The target is ferrous iron transport protein A from Bacillota.

Target sequence: MEVLTLRDAKIGESYRVKRISGQGAVKRRIMDMGLTKNAGFTVVKVAPLGDPVQIHLRGYQLSLRKQDAEMVQIEPIDASEIEDN

Starting minibinder: GELYELALLLRSFAGAPGIDLTAEYAINEDGKPLAKAVIYSKRFGLEVVLNIWIQDGEFIFSMSTAKRTRIFEFKTIREVKEKIREVIKEWQ

The two are predicted to dock like this:
């Protein structure tokens, strides 16, 4: 079954992190940004061709290159489900 | 183990018509096993890289082209083998 990743997330929608599929340093870098399992966020901006993807997470904004975003498996949620800072 | 078996299956397609394929069984930088294949499709003039590993008790199947990476997950090795054969047929 193909999984939904942050690369394909839609502007204005809210998601949570299901898992990080990357390995080693890539996985660690993504987790150090705060994109850990169950982290909730809203997609703010998606540049042309999906690179970069900008999200709002815990009161700050992150930009991810598409190759890192492809490693973040996500699930749709309502914005009301996002944990406040 | 299971990833070595998958690497052997991938390697069995090395002589398949319409593609150039190499496959390896590797250990990632976290010390965990990985089955990898690089496939060049003669018909499409394109390369796809397959990476397969186990994470959280599931098989993770990554397909990367120059355009994007697509991720699939499977619960069983049978499903992964079926996906491999589907990919080979698609790119021949």
């Amino acid at each position: 079954m193909e999984v939904l990743t942050l690369r394909d997330a839609k502007i204005g929608e809210s998601y949570r992190v299901k898992r990080i599929s990357g390995q080693g340093a890539v996985k660690r870098r993504i987790m150090d940004m705060g994109l850990t399992k169950n982290a909730g966020f809203t997609v703010v901006k998606v540049a042309p061709l999906g690179d970069p993807v900008q999200i709002h997470l815990r009161g700050y904004q992150l930009s991810l290159r598409k190759q890192d975003a492809e490693m973040v498996q996500i699930e749709p949620i309502d914005a009301s489900e996002i944990e406040d800072n | 183990g299971e990833l070595y078996e998958l690497a052997l299956l991938l390697r069995s397609f090395a002589g398949a018509p319409g593609i150039d394929l190499t496959a390896e069984y590797a250990i990632n930088e976290d010390g965990k096993p990985l089955a990898k294949a690089v496939i060049y499709s003669k018909r499409f003039g394109l390369e796809v890289v397959l990476n397969i590993w186990i994470q959280d008790g599931e098989f993770i199947f990554s397909m990367s082209t120059a355009k994007r990476t697509r991720i699939f997950e499977f619960k069983t090795i049978r499903e992964v083998k079926e996906k491999i054969r589907e990919v080979i047929k698609e790119w021949q």

All structures and binding outcomes here are computed predictions, not experimental measurements.

## Mutant 1

The swaps are W53→Q/R70→N/I71→T. Binder W53 rests against target S21 and Q23, R70 salt-bridges target E2, and I71 meets target V3 through both backbone and side chain. Compared with the starting design, this mutant is predicted to reduce affinity. It has no reliable placement, possibly because it gives up hydrophobic surface and a charge pair together.

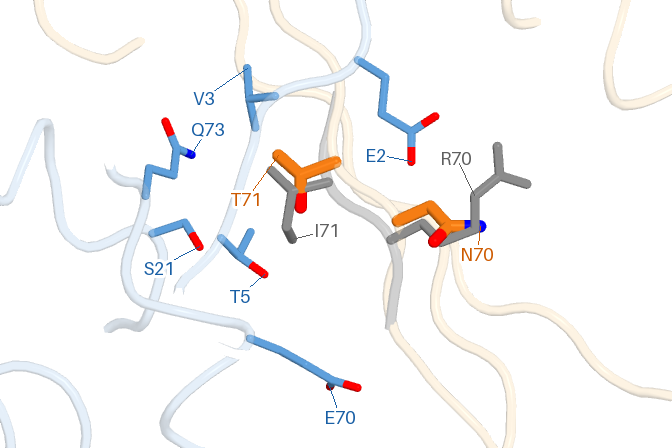
I71→T and R70→N near target E2, V3 and T5, with old side chains gray, new ones orange and target residues blue. Here and below, any dashes link polar atoms that lie close in one sampled model; some don't hold up in repeat predictions, and the text doesn't count them.

## Mutant 2

Q55→R/I71→K/F72→M/E73→L mostly alters the binder's fifth strand, where residues 71–73 lie along target M1–V3 and E73 pairs with target K18 and R19. Q55 hydrogen-bonds to the target's I20 backbone. With these applied, binding is presumably reduced. The binding mode becomes uncertain; adding positive charge and removing an acid may suit that basic patch poorly.

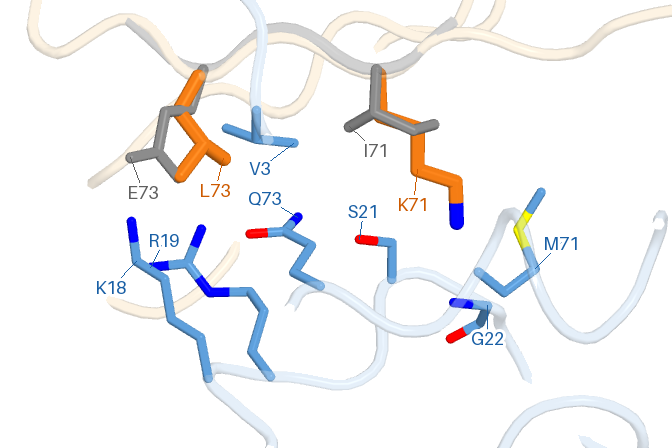
I71→K and E73→L overlaid on the earlier pose, near target V3, K18 and R19.

## Mutant 3

In N28→I/I71→R/F72→I, binder N28 normally hydrogen-bonds to target Q23, while I71 and F72 cover target M1–V3. The swaps render the binder less potent in prediction, with no clear docking position. Burying arginine against target V3 could be costly, though it isn't tested alone.

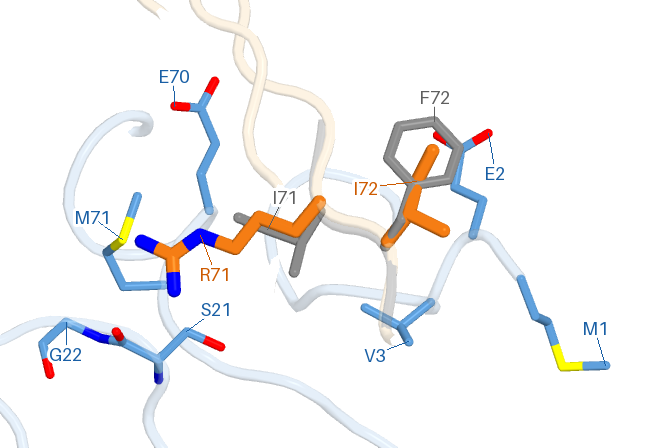
I71→R and F72→I overlaid on the earlier pose, near target M1, E2 and V3.

## Mutant 4

Next is D30→G/D56→E/E73→N/F74→Y. Binder D30 hydrogen-bonds to the target's G24 backbone, D56 and E73 both pair with target R19, and F74 grazes target M1. The combination is expected to leave affinity about intact, so the starting design stays.

G30 loses contact, but E56 keeps its salt bridge. N73 holds the backbone bond to target M1 and trades its salt bridges for a hydrogen bond to target Q73. Position 73 apparently can manage without a charge.

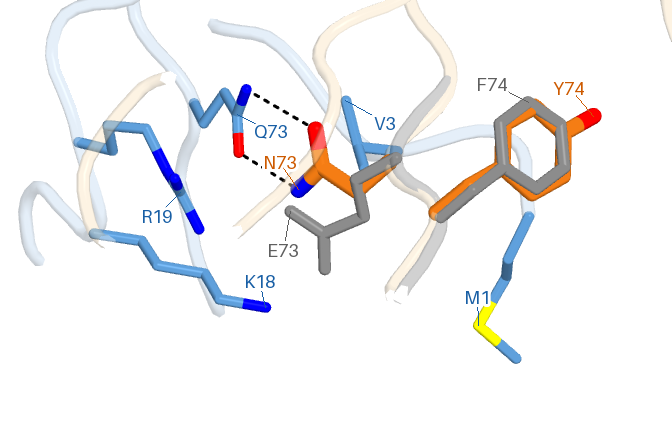
E73→N and F74→Y near target M1, K18, R19 and Q73.

## Mutant 5

D56→Y/R68→K/F72→H replaces the binder's salt-bridge partners for target R19 and D8, plus the ring over target M1 and E2. So modified, the binder is predicted to bind less readily. Its position is poorly defined. Lysine keeps the charge at 68, so the missing acid or more polar ring may matter more.

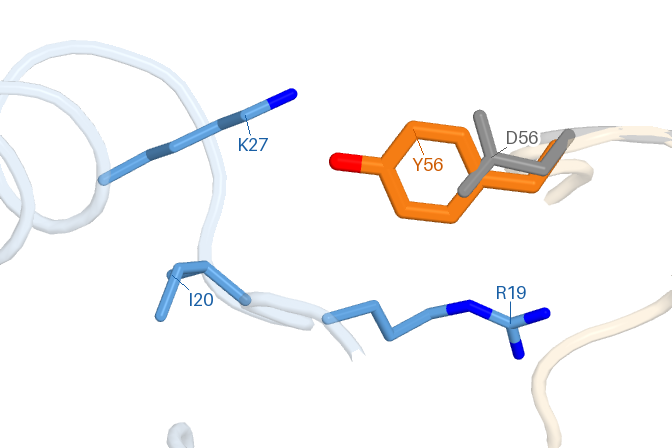
D56→Y overlaid on the earlier pose, near target R19, I20 and K27.

## Mutant 6

L34→F/F72→M/F74→W changes binder residues that brush target Q23, cover target M1 and E2, and graze target M1, respectively. Here's the deal with this variant: predicted binding is about the same, and it isn't kept.

The pose is different, though. F34 sits against target P48 and L49, while M72 and W74 make no lasting contact, so the tie says little about the original site.

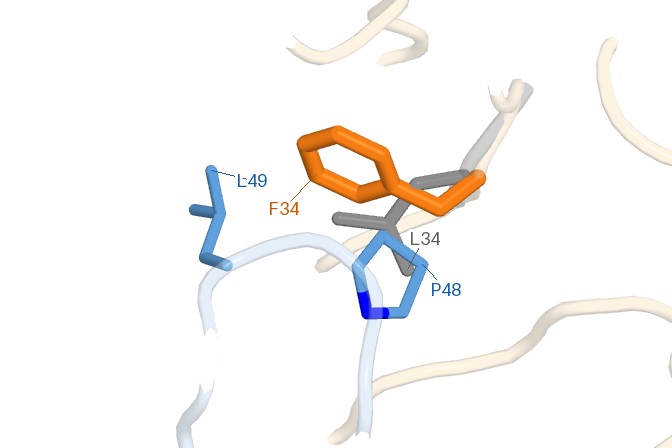
L34→F near target P48 and L49, with the old binder overlaid on the new pose.

## Mutant 7

Q55→M/R68→Y/F72→Y alters the binder's contacts with the target's I20 backbone, D8, and M1 and E2, respectively. Against the running best, it is predicted to reduce affinity. No dependable pose emerges. Methionine can't replace glutamine's hydrogen bond, nor tyrosine arginine's charge, and either loss might contribute.

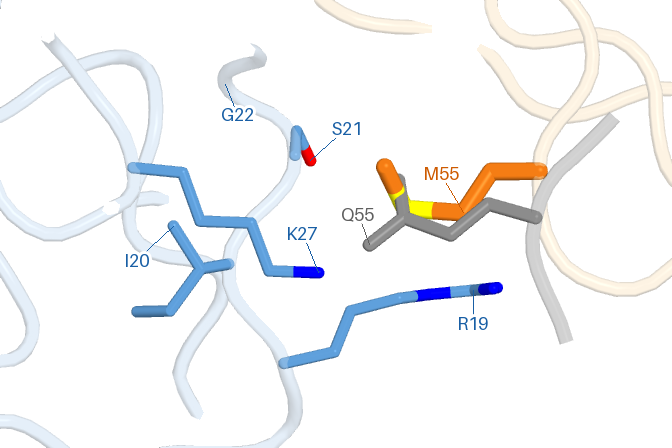
Q55→M near target R19, I20 and S21.

## Mutant 8

Q55→E/I71→F/F72→W changes the binder's hydrogen-bond partner for target I20 and its two hydrophobic residues along target M1–V3. With these applied, binding is presumably enhanced, and this becomes the running best.

E55 salt-bridges target R19. F71 retains the backbone bond to target V3 and spreads across V3, T5, S21 and Q73, while W72 still covers target M1 and E2. Binder D30 and D56 gain salt bridges to target K27 and K37, though E58 loses its own to R19. Fuller packing and charge matching probably help, but the swaps' shares can't be separated.

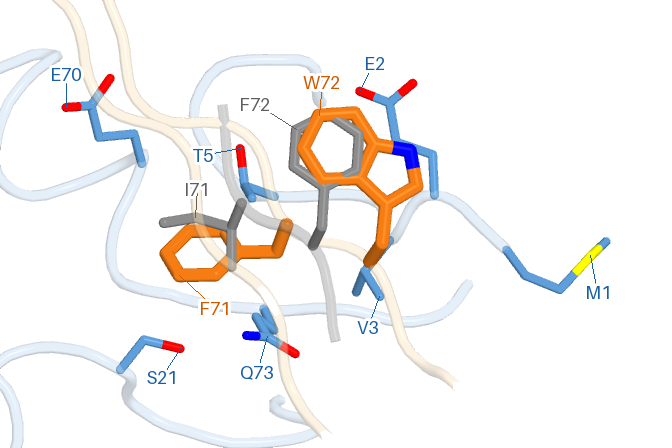
I71→F and F72→W near target M1, E2, V3, T5, S21 and Q73.

## Mutant 9

D56→V/R70→Y replaces a binder loop acid paired with target R19 and K37, and the arginine paired with target E2. This renders the binder far less potent in prediction. It has no settled position, plausibly because neither replacement can form a salt bridge.

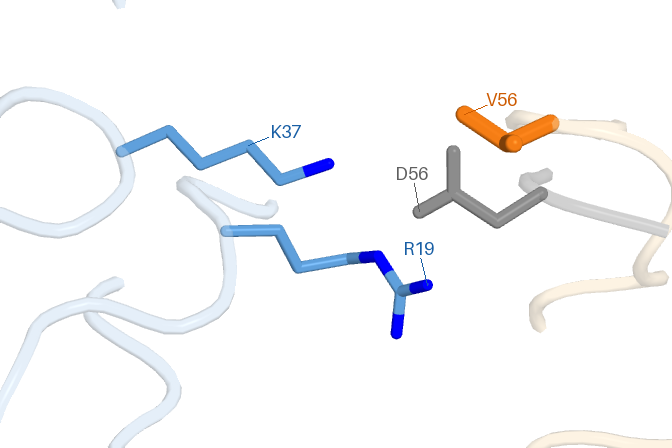
D56→V near target R19 and K37.

## Mutant 10

In N28→T/I60→W/R70→K/E73→V, the original binder residues touch target Q23, R19, E2 and the K18/R19 pair, respectively. The set is expected to lower affinity sharply, and the docking becomes unreliable. Tryptophan may crowd target R19, while valine removes a neighboring acid and, unlike the earlier asparagine, offers no side-chain hydrogen bond.

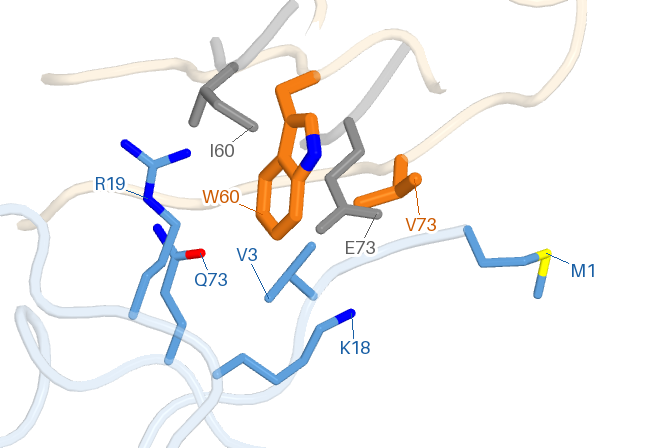
E73→V and I60→W near target V3, K18 and R19.

## Mutant 11

E29→D/F74→W involves the interface rim: binder E29 skims target Q23 and G24, and F74 skims target M1. With these swaps, the binder is predicted to bind more readily, and both carry forward.

D29 has no steady partner here, W74 remains marginal, and binder W53 loses contact with target S21. The contacts don't explain the gain.

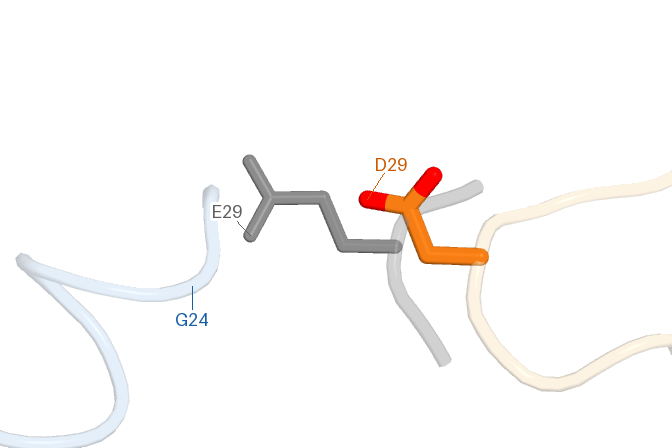
E29→D near target G24.

## Mutant 12

P17→K/F44→L/F61→L/I77→A changes binder residues in two loops, the fourth strand and the second helix, none in regular contact with the target. The deal with this variant is better predicted binding, making it the running best. The replacements don't engage the target either, so any benefit may come through the binder's own fold.

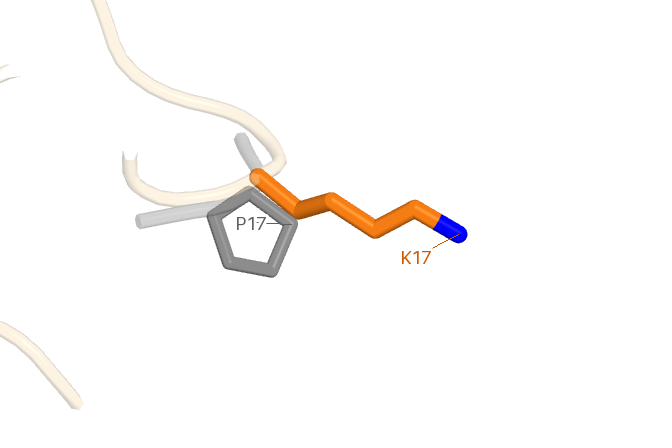
P17→K, with no target residue close enough to show.

## Mutant 13

L46→E/S64→E/K67→E adds three acids. Of the old binder residues, only K67 engages the target, through a backbone hydrogen bond to R7. Compared with the running best, the mutant is predicted to enhance affinity, and it takes over.

E67 keeps that bond, E46 and E64 stay out of contact, and binder R68 gains a hydrogen bond to target T5. Extra negative charge may suit the target's basic residues, although no new salt bridge appears.

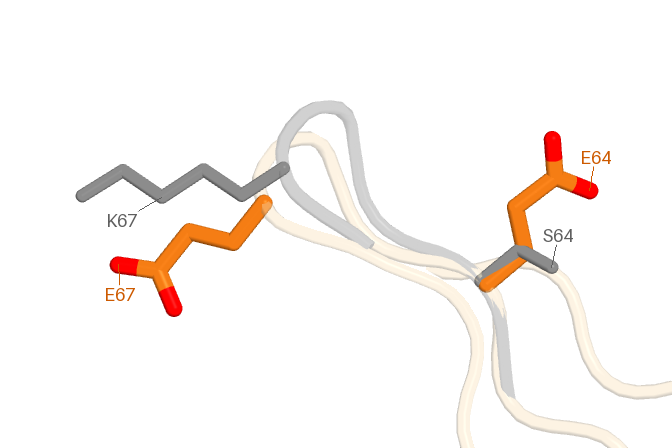
K67→E and S64→E, with no target residue close enough to show.

## Mutant 14

In T22→K/D30→E/R70→K/W72→F, binder T22 has no regular partner, D30 and R70 pair with target K27 and E2, and W72 covers target M1 and E2. With these applied, binding is presumably reduced.

E30 and F72 preserve their contacts and K22 makes none, but K70 hardly reaches target E2. Losing arginine's longer reach is a likely cause, and the smaller ring may add to it.

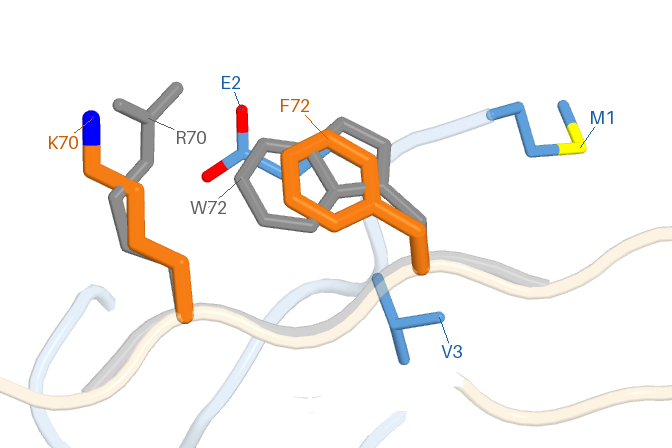
W72→F and R70→K near target M1, E2 and V3.

## Mutant 15

Next comes D29→A/D56→Q/T69→L/F71→I. In the running best, binder D29 hydrogen-bonds to the target's G24 backbone, D56 pairs with target R19 and K37, T69 hydrogen-bonds to target E70, and F71 covers the patch around target V3. The swaps render the binder far less potent in prediction. No convincing pose remains, perhaps because three polar anchors and an aromatic ring go at once.

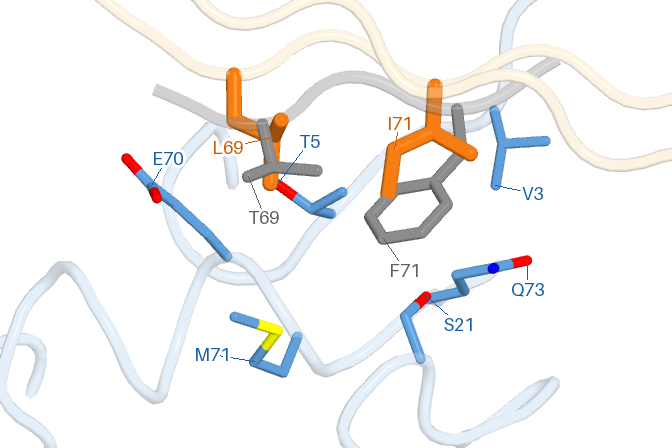
F71→I and T69→L near target V3, T5, E70 and M71.

## Mutant 16

E55→R/D56→T/R70→Q replaces two binder acids beside target R19 and the partner of target E2. It is expected to lower affinity greatly. The binder can't be placed with confidence; salt bridges disappear, and R55 would probably repel target R19.

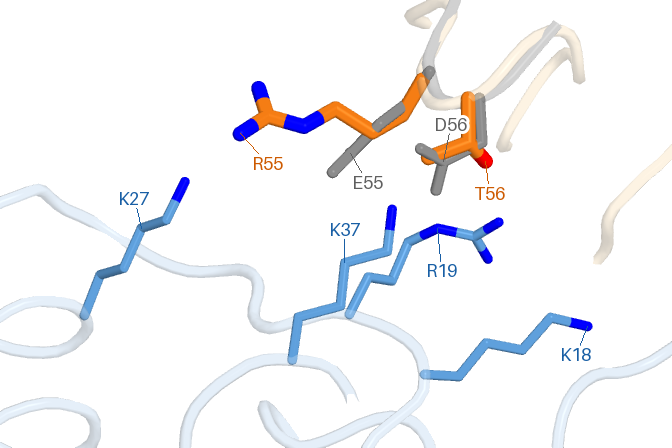
E55→R and D56→T overlaid on the earlier pose, near target R19 and K37.

## Mutant 17

E55→D/E67→W/W72→K alters binder residues contacting target R19, R7, and M1 and E2, respectively. Carrying these, the binder is predicted to bind much less readily. Its pose is unresolved. Lysine may be a poor substitute for a broad ring against target M1, but the other swaps could share the blame.

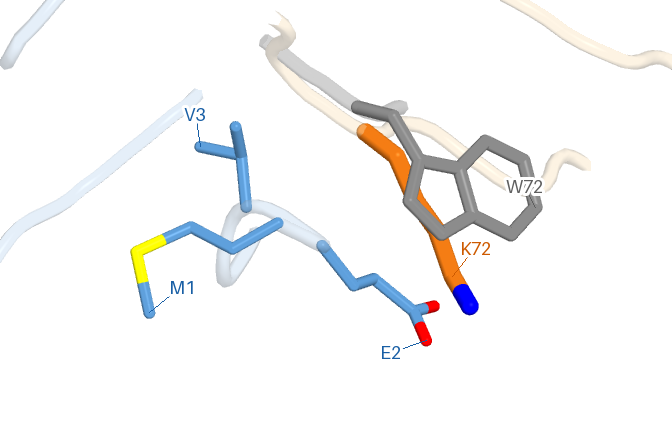
W72→K overlaid on the earlier pose, near target M1, E2 and V3.

## Mutant 18

In E67→D/T69→P/E73→D, binder E67 and T69 hydrogen-bond to target R7 and E70, and E73 pairs with target K18 and R19. The deal here is worse predicted binding.

D73 keeps its contacts, but D67 only grazes target R7. P69 still touches target E70 and M71 but loses both hydrogen bonds, a plausible cause given that proline has neither a backbone NH nor a hydroxyl. Binder E58 also replaces D56 in pairing with target R19.

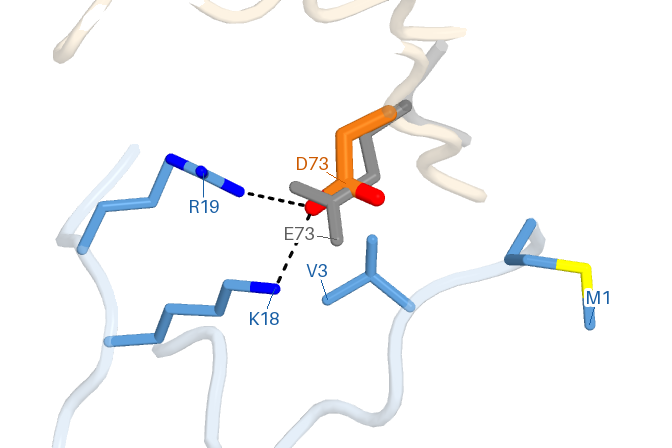
E73→D near target M1, V3, K18 and R19.

## Mutant 19

D29→A/R68→K/R70→Y changes the binder's link to target G24, the arginine spanning target T5, R7 and D8, and the partner of target E2. Against the running best, it is predicted to reduce affinity severely. No trustworthy pose results. Tyrosine forfeits the E2 salt bridge, and lysine may not reproduce arginine's several contacts.

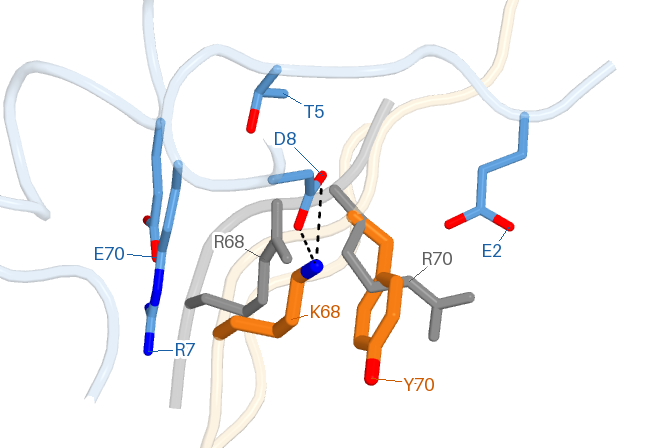
R68→K and R70→Y near target E2, T5, R7 and D8.

## What the target wants

The best design overall is mutant 13, which includes the swaps from mutants 8, 11 and 12 and is predicted to bind far better than the start.

Final sequence: GELYELALLLRSFAGAKGIDLTAEYAINDDGKPLAKAVIYSKRLGEEVVLNIWIEDGEFILSMETAERTRFWEWKTAREVKEKIREVIKEWQ

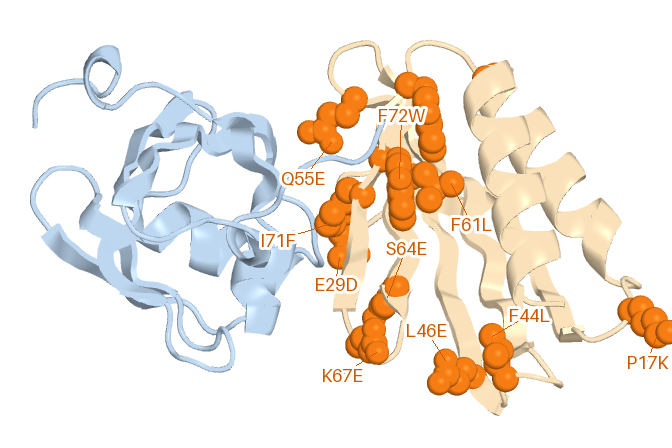
The final complex, with the target pale blue, the binder pale orange and side chains that differ from the start as orange spheres.

The predictions favor a binder strand laid along the target's N-terminus, with backbone hydrogen bonds from binder 71 and 73 to target V3 and M1. They favor aromatics at binder 71 and 72 (F and W here), threonine at 69 for target E70, and arginines at 68 and 70 for target D8 and E2. Acids at binder 30, 55, 56 and 73 complement target K27, R19, K37 and K18, although asparagine appears tolerable at 73.

They disfavor positive charge at binder 55, 71 or 72, removing the acid at 56, replacing either arginine even with lysine, and proline at 69. Every mutant changes several residues, so each single-position preference remains an inference.